Antibody substitutions at the surface of a bacterial DUF1905 protein

The surface that this antibody covers on its target, a bacterial DUF1905 domain-containing protein, is built from strands, loops and a few helical residues. It offers aromatic rings and prolines for packing, glycines with accessible backbone, and a scattering of charges.

Target sequence: MLELGFEAEVIYWRGPAPFFYAPVPAEHAGDIRRVSKLVSYGWGMIPVTATIGGVAFYTALFPKDDTYLLPLKADVRRKSNVTVGDVISIEMKIQSARA

Starting Fv, heavy and light variable domains: VH: QVQLVQSGAEVKKPGASVKVSCKASGYTFTDFAINWMRQAPGQGLEWMGWINPYNGGTTYADKFQGRVTFTLDTSISTAYMELSRLRSDDTAVYYCARDTKSPEDGRGYWGQGTLVTVSS VL: DVVMTQSPLSLPVTLGQPASISCRSSQSDEDDVSYLLLHWYLQKPGQSPQLLIYLISNRGSGVPDRFSGSGSGTDFTLKISRVEAEDVGVYYCMQNTRGLYTFGQGTKLEIK

Predicted complex (target, then binder):
Amino acid sequence: MLELGFEAEVIYWRGPAPFFYAPVPAEHAGDIRRVSKLVSYGWGMIPVTATIGGVAFYTALFPKDDTYLLPLKADVRRKSNVTVGDVISIEMKIQSARA
Amino acid sequence: QVQLVQSGAEVKKPGASVKVSCKASGYTFTDFAINWMRQAPGQGLEWMGWINPYNGGTTYADKFQGRVTFTLDTSISTAYMELSRLRSDDTAVYYCARDTKSPEDGRGYWGQGTLVTVSS
Amino acid sequence: DVVMTQSPLSLPVTLGQPASISCRSSQSDEDDVSYLLLHWYLQKPGQSPQLLIYLISNRGSGVPDRFSGSGSGTDFTLKISRVEAEDVGVYYCMQNTRGLYTFGQGTKLEIK
């Protein structure tokens, strides 16, 4: 189990997977990369549980360059009143072993 | 160059088992999952499951759970698929494929396929 | 269980004309990101499948720009702006849902 807390500015990334994301700060990328070999599934995705403003959700981290992007589901954005440019606080959990 | 080379064609009787090999080269074997698919003559592609060479973890499609086993020999960068209790409808071309690793890599790598024929 | 449904299953096309293939996923679980992991493969006669379009709309390496992908939610489309003889084969959509891969039934494109 890897547990992180961080702040990120919400972006809309227009890369190969256009969507709304919270970029994970580079200081956490190494720890995430180490567990990714144990837990990732197709396309380098890393399953996570995240919480923003008391709203918990399941998703997967999307790899980009030397770090990761946390996708922000539409229902989570509505419930948390989150839009591009907002700086949000995120709690995130990654299982380090298979269930 | 990334390459996946599979073992040769097999002919089996109903009730037997078959083991197909997939030898990988041109990349770090433990960094990428290996998927297994099959395609019956004149039919579509069917995913059978995958194996993670880093830790040996497997996921099997429900249809094959209990009959298929994925294994590895990491010393020779080789993945194996064994299908037991063969039936005539297991006649198919079996493929291994390395998973597509990231959004910035638009390449897929598939083995050449292995024909397995199950007949009495 | 996710089911991918392609339409049409057989697609005869005149050379130089456009072609369009539809792929629809069944209603899925809670993983919004899974719709982004939608890919198209082409299996030419006698060959292994090859990646054509990845992540809905990105062309694979070496894929001509007459191929394009689009879609959102559960509905996805592959388009060929002008069919050439080398485009003959079977087209498959495939979606990754939390590590479980599902292929569509395939669409056989042939020149009439």
């Amino acid at each position: 189990m890897l547990e992180l807390g961080f702040e990120a500015e919400v972006i809309y990334w227009r890369g190969p997977a256009p969507f709304f994301y919270a970029p994970v700060p580079a200081e956490h990328a190494g720890d995430i990369r180490r567990v990714s070999k144990l837990v990732s599934y197709g396309w380098g995705m890393i399953p996570v549980t995240a919480t923003i403003g008391g709203v918990a959700f399941y998703t997967a981290l999307f790899p980009k360059d030397d770090t990761y992007l946390l996708p922000l589901k539409a229902d989570v954005r509505r419930k948390s009143n989150v839009t591009v440019g907002d700086v949000i606080s995120i709690e995130m959990k990654i299982q380090s072993a298979r269930a | 160059q990334v390459q996946l080379v599979q073992s040769g064609a097999e002919v089996k009787k109903p009730g037997a088992s078959v083991k197909v090999s997939c030898k990988a080269s041109g990349y770090t074997f433990t960094d990428f999952a290996i998927n297994w698919m099959r395609q019956a003559p004149g039919q579509g592609l069917e995913w059978m499951g995958w194996i993670n060479p880093y830790n040996g973890g497997t996921t099997y499609a429900d249809k094959f759970q209990g009959r298929v086993t994925f294994t590895l020999d990491t010393s020779i960068s080789t993945a194996y698929m064994e299908l037991s209790r063969l039936r005539s409808d297991d006649t198919a071309v079996y493929y291994c494929a390395r998973d597509t690793k990231s959004p910035e890599d638009g390449r897929g790598y598939w083995g050449q396929g292995t024909l397995v024929t199950v007949s009495s | 269980d996710v089911v991918m449904t392609q339409s049409p299953l057989s697609l005869p096309v005149t050379l130089g004309q456009p072609a369009s293939i539809s792929c629809r996923s069944s209603q899925s679980d809670e993983d919004d990101v899974s719709y982004l992991l939608l890919h198209w493969y082409l299996q030419k006669p006698g060959q292994s499948p090859q990646l054509l379009i990845y992540l809905i709309s990105n062309r694979g390496s070496g894929v001509p720009d007459r191929f394009s992908g689009s879609g959102s939610g559960t509905d996805f489309t592959l388009k060929i702006s002008r069919v050439e003889a080398e485009d003959v084969g079977v087209y498959y959509c495939m979606q990754n849902t939390r590590g479980l891969y599902t292929f569509g039934q395939g669409t056989k494109l042939e020149i009439k």

All structures and changes in binding described here are computational predictions, and none has been checked by experiment. Binder residues carry H: for the heavy chain or L: for the light chain, and target residues have no prefix. Numbering runs sequentially along each chain and follows no antibody scheme.

In the starting model, CDR-H3 pairs its backbone with the loop residues W43 and G44, while L:H39 and L:Y54 lie against W43. CDR-H1 and CDR-H2 meet the helix carrying K37 and L38, and the light-chain loops spread over P16, F19, Y41, M45, F62, P71 and K73. Each variant is made from, and compared with, the incumbent, meaning the best design so far.

1. Swapped into the starting design, H:D99Y and L:G99I are predicted to impair binding. The aspartate grazes Y41, G42 and W43, and the glycine just reaches Y41. Both replacements are much bulkier and may crowd this loop, but the variant has no reliable pose in which to check that idea. The starting design remains the incumbent.

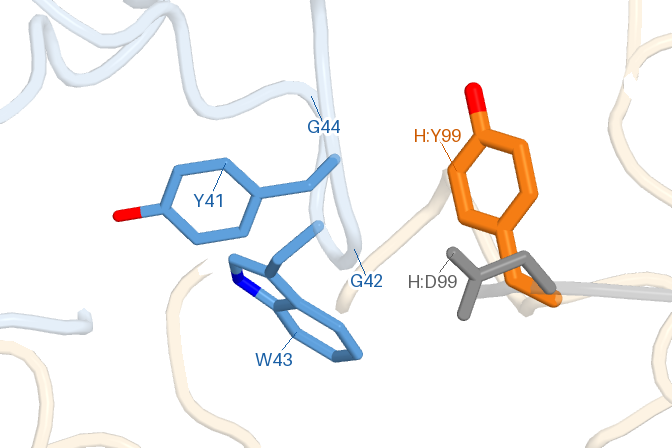
H:D99Y is overlaid on the earlier pose, with the old side chain in gray, the new one in orange, and target residues Y41, G42, W43 and G44 in blue. These views use one predicted model apiece and draw its polar contacts as dashes; some don't hold up in repeat predictions, and the text doesn't count them.

2. For the variant with H:T100S and L:V33Y, the modelled interface binds worse. H:T100 rests on W43 and shares a backbone hydrogen bond with it, while L:V33 sits against P71. Serine removes a methyl group and tyrosine adds a large ring. Either could disturb the fit, and the new complex is too uncertain to separate them.

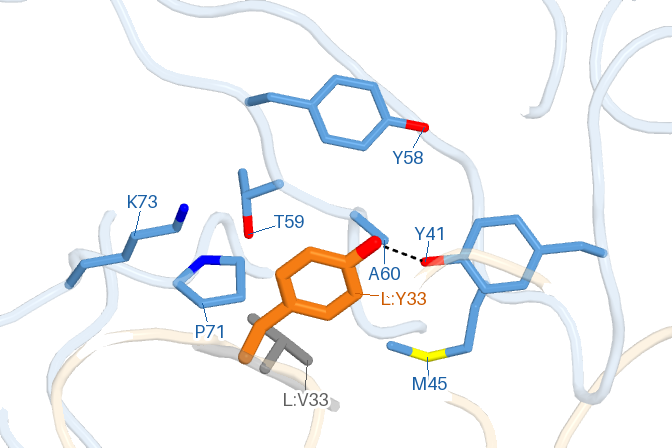
L:V33Y is shown with nearby target residues, including Y41, M45, P71 and K73.

3. With H:Y54E and L:G99S, predicted affinity falls. The tyrosine lies across K37 and L38, and the glycine only brushes Y41. Glutamate might attract K37, but it gives up a ring well suited to leucine and to the hydrocarbon stem of lysine. That cost is an inference, since the variant cannot be placed with confidence.

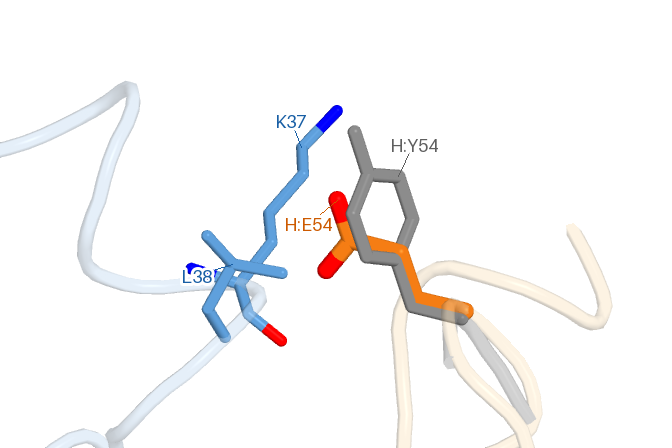
H:Y54E is overlaid on the earlier pose beside K37 and L38.

4. As a result of H:T100L and L:L37W, computed affinity is lost. The original residues lean on W43 and M45, respectively. Both substitutions add hydrophobic bulk, which helps only where there is room for it. Crowding is plausible, although no dependable structure shows it.

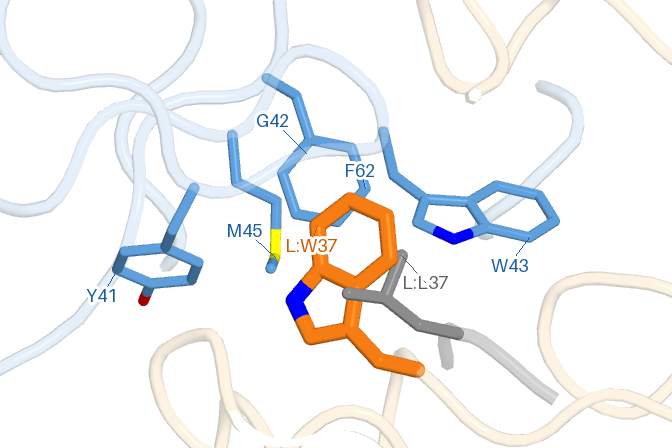
L:L37W is shown with Y41, G42, W43, M45 and F62.

5. Introduced into the incumbent, H:G57V and L:Y101F leave predicted binding about the same. Neither glycine nor valine at H:57 holds a contact with the target, and removing the hydroxyl at L:101 trades a glancing touch on G42 for one on Y41. Elsewhere, hydrogen bonds form to the backbone of W43 and G44, and L:L51 meets W43, while L:D32 leaves K73. These shifts bring no clear advantage, and the pair is not kept.

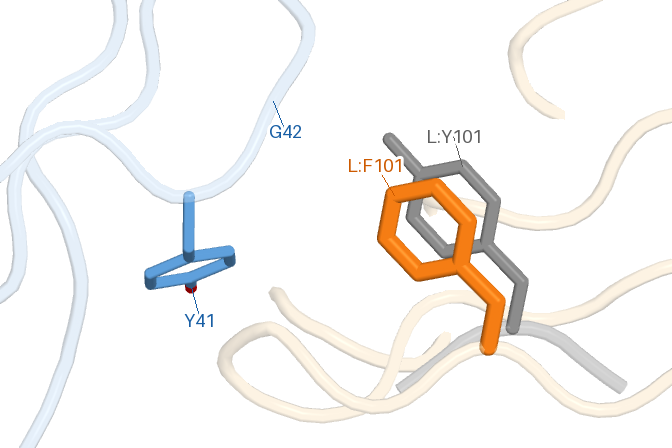
L:Y101F is shown beside Y41 and G42.

6. For the variant with L:E30T and L:D32E, the interface is expected to bind much as before. L:T30 skims K73, where the glutamate has no lasting contact. L:E32 keeps the packing on K73 and also reaches A74, hydrogen bonding to its backbone. The cost of ordering a longer side chain may offset this gain. The starting design stays in place.

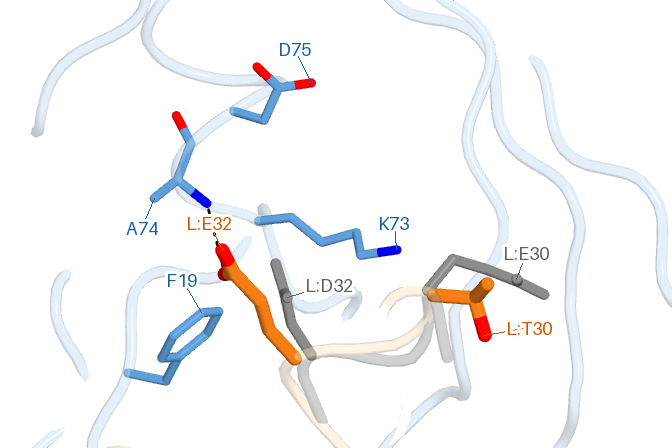
L:D32E and L:E30T are shown with F19, K73, A74 and D75.

7. With L:N58M and L:R98L, computed affinity stays roughly where it was. Methionine still rests on P16 but loses the asparagine's hydrogen bond to its backbone. Leucine settles against Y58, which arginine only grazes. Meanwhile L:L37 gains Y41 and L:V33 loses P71. Gains and losses appear to cancel, and neither substitution is carried forward.

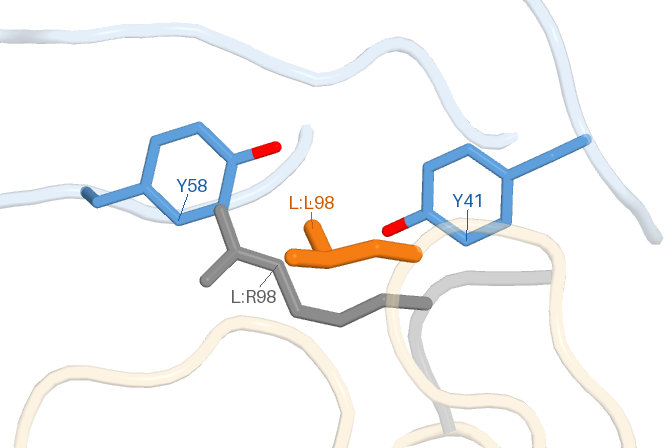
L:R98L is shown with Y41 and Y58.

8. As a result of H:S102D and L:R98W, the binder is predicted to lose affinity. The serine makes slight contact with W43, and the arginine with Y41 and Y58. A charge beside W43 could be costly to desolvate, or the indole could be too large near the two tyrosines. Without a trustworthy pose, both explanations stay open.

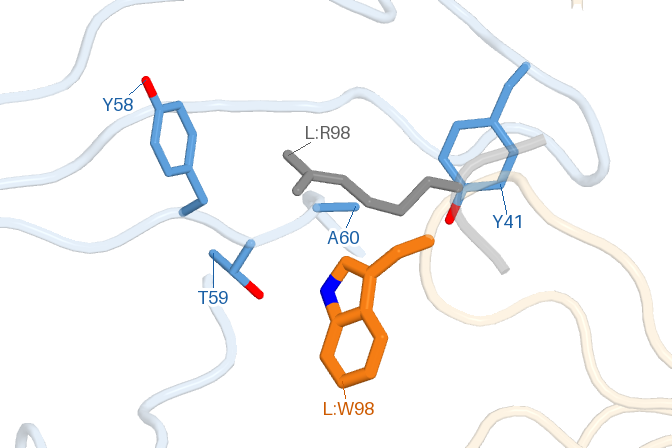
L:R98W is shown with Y41, Y58, T59 and A60.

9. Swapped into the incumbent, H:N52M and L:L55H severely impair predicted binding. H:N52 hydrogen bonds to the backbone of K37, a role that a methionine side chain cannot fill. L:L55 lies against P16 and F62, nonpolar partners that probably suit leucine better than histidine. Two separate contacts may therefore weaken at once, though the variant's arrangement is unresolved.

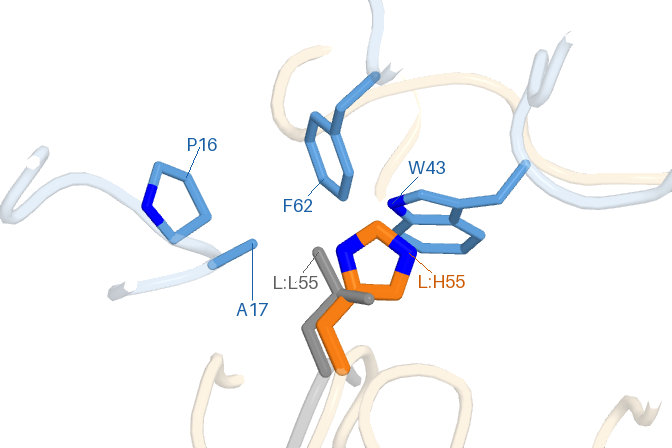
L:L55H is overlaid on the earlier pose with P16, A17, W43 and F62.

10. For the variant with H:D99F and L:L55M, the modelled interface binds worse. No reliable pose emerges. An aromatic ring again replaces the aspartate beside Y41, G42 and W43, and the leucine on P16 and F62 is again exchanged. Together with variants 1 and 9, this suggests a preference for the original residues, although neither position is tested alone.

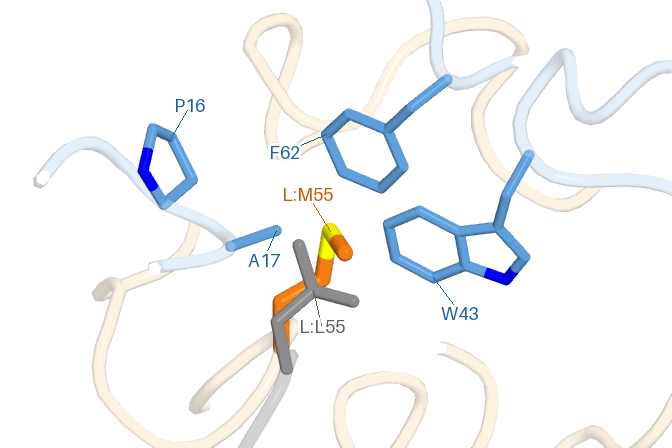
L:L55M is shown with P16, A17, W43 and F62.

11. With H:T100P and L:R98Q, predicted affinity rises. Glutamine packs against both Y41 and Y58, which arginine scarcely reaches. Proline stays on W43 but has no amide hydrogen, and the backbone pairings of H:100 with W43 and H:K101 with G44 disappear. In exchange, H:D99 hydrogen bonds to the backbone of W43, and L:N96 to that of Y41. A stiffer CDR-H3 or closer packing on the tyrosines could explain the gain. Both substitutions enter the new incumbent.

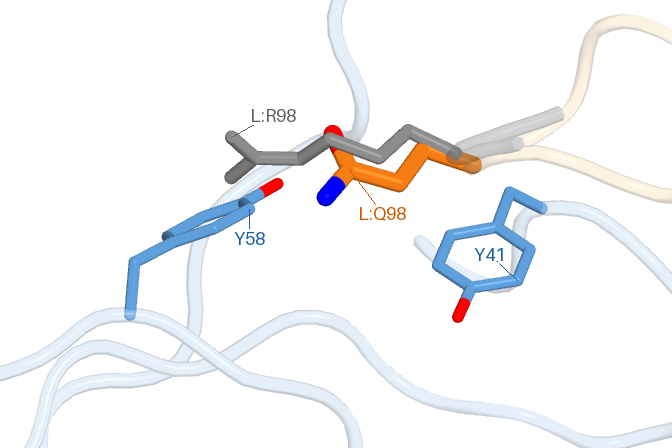
L:R98Q is shown with Y41 and Y58.

12. As a result of H:E104K and L:Y101L, a great deal of computed affinity is lost. Lysine forms a salt bridge with D65, but this replaces the glutamate's packing on W13, P16 and F62. Leucine gives up the tyrosine's light contacts with Y41, G42 and W43. The bond from H:D99 to W43 also goes, as does the contact of H:P103 with M45. A favorable charge pair apparently cannot repay these losses, and the incumbent stands.

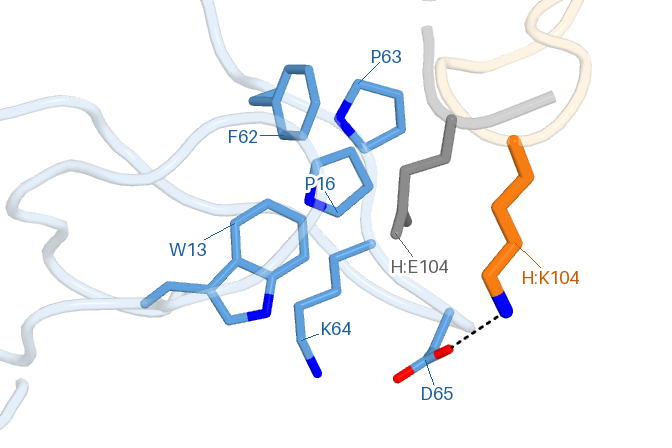
H:E104K is shown with W13, P16, F62, P63, K64 and D65.

13. Introduced into the incumbent, H:P100H and L:V33P are predicted to boost binding. Histidine keeps the contact with W43. L:P33 retains P71 and adds F19 and F62, in keeping with proline's tendency to lie against aromatic faces. Its neighbors gain hydrogen bonds, L:D32 to T59 and the L:S34 backbone to Y41. Against this, H:P103 leaves W43, L:L55 leaves P16, and H:E104 leaves F62 and approaches the like-charged D65. A better-seated CDR-L1 is a plausible cause, but histidine may contribute too. Both are kept, alongside L:Q98.

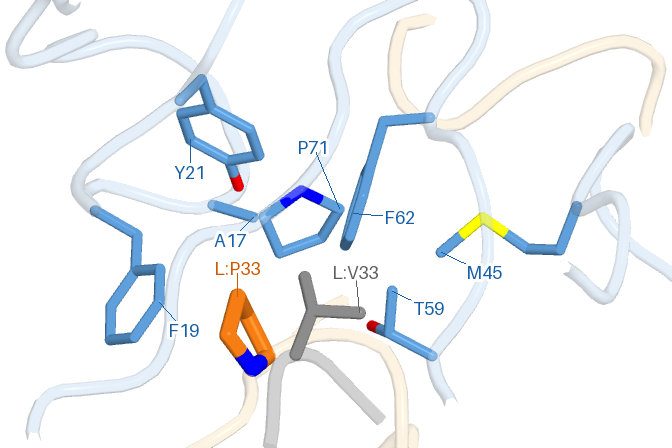
L:V33P is shown with nearby target residues, including F19, T59, F62 and P71.

14. For the variant with H:K101G and L:N96D, the interface is predicted to bind far worse. Glycine brushes W43, G44 and P63 just as lysine does, and the faint contact of L:96 moves from Y41 to W43. H:H100 even gains a backbone hydrogen bond with W43, and L:L55 returns to P16. The contacts do not explain the drop. A looser CDR-H3 or a poorly solvated carboxylate might.

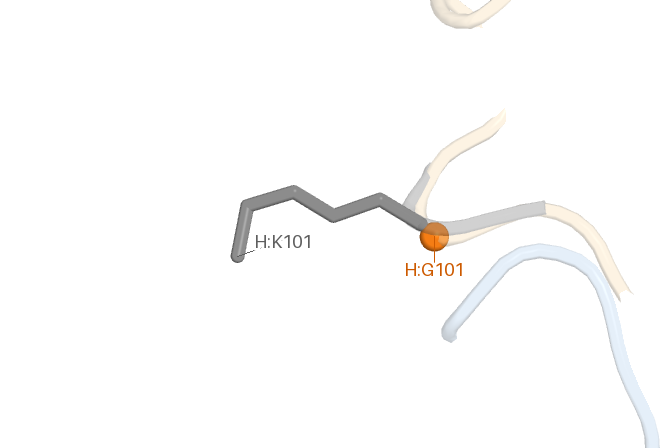
H:K101G is shown with no target residue close enough to be drawn.

15. With H:D105E and L:N96D, modelled affinity falls sharply. H:105 loses its slight touch on W43, while L:D96 presses on Y41. L:D32 gains a salt bridge with K73 and L:L51 meets W43, but H:D99 loses its bond to W43 and H:P103 leaves F62 and P63. Because this variant and the previous one share L:N96D, suspicion falls on a negative charge beside the aromatic loop, although the substitution is never isolated.

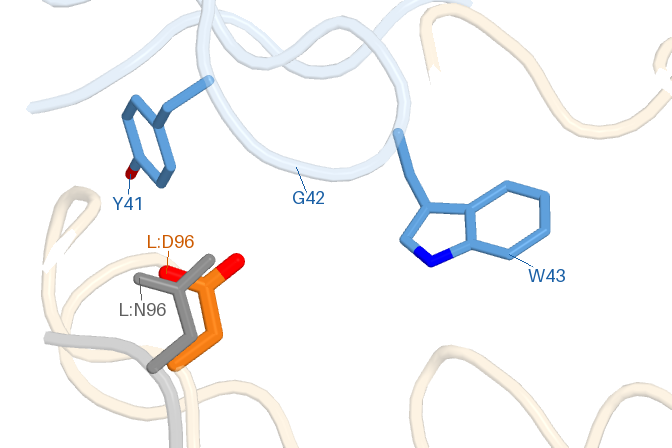
L:N96D is shown with Y41, G42 and W43.

16. As a result of H:Y54R and H:D105K, predicted affinity is lost. Arginine keeps L38 but brings a positive charge close to K37, and H:K105 lacks even the aspartate's light contact with W43. CDR-H3 regains backbone pairing with W43 and G44, and L:L51 meets W43. However, H:D99 loses its bond to W43, L:S34 its bond to T59, and L:P33 its packing on F62. Since variant 3 also fares worse with the opposite charge at H:54, the missing ring may matter more than repulsion. Neither substitution is kept.

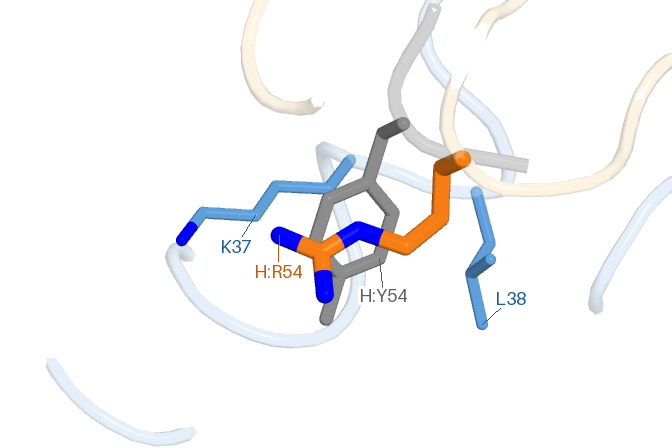
H:Y54R is shown beside K37 and L38.

The best design overall is variant 13, which differs from the start by H:T100H, L:V33P and L:R98Q. It is predicted to bind far better than the starting design, and its interface is modelled with moderate confidence.

Final sequence: VH: QVQLVQSGAEVKKPGASVKVSCKASGYTFTDFAINWMRQAPGQGLEWMGWINPYNGGTTYADKFQGRVTFTLDTSISTAYMELSRLRSDDTAVYYCARDHKSPEDGRGYWGQGTLVTVSS VL: DVVMTQSPLSLPVTLGQPASISCRSSQSDEDDPSYLLLHWYLQKPGQSPQLLIYLISNRGSGVPDRFSGSGSGTDFTLKISRVEAEDVGVYYCMQNTQGLYTFGQGTKLEIK

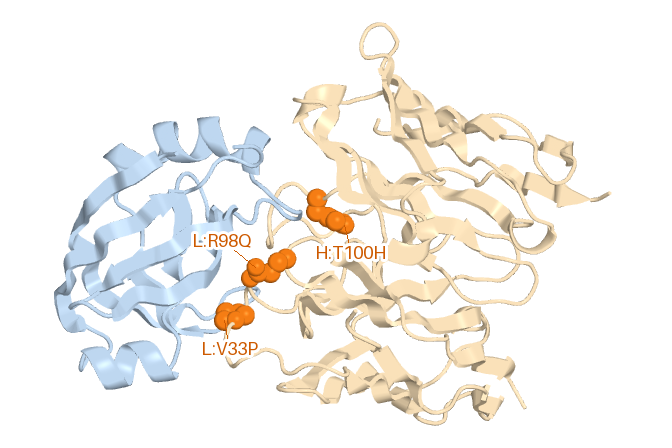
The final complex is shown with the target in pale blue, the binder in pale orange, and the side chains that differ from the start as orange spheres.

The predictions favor a binder that surrounds W43 and fits closely against the neighboring aromatic residues. H:H100, L:H39 and L:Y54 supply rings around the tryptophan, while the short, polar H:D99 bonds to its backbone. Compact prolines at L:33 and H:103 share F62, the first also covering F19 and P71, and the second P16 and P63. Small hydrogen-bonding side chains at L:32 and L:34 engage T59, and a neutral glutamine at L:98 lies on Y41 and Y58. At the helix, the favored arrangement is a tyrosine at H:54 over K37 and L38, with H:D31 pairing with the lysine's charge and H:N52 with its backbone.

Because all substitutions come in pairs, the cautions about single positions are inferences. The predictions disfavor aromatic rings at H:99, aspartate at L:96, either charge at H:54, and replacement of L:L55 or L:G99. More tentatively, they disfavor large rings at L:33, L:37 and L:98. They also argue against trading established packing for a salt bridge, since the variants that gain one with D65 or K73 while losing CDR-H3 contacts are expected to bind far worse.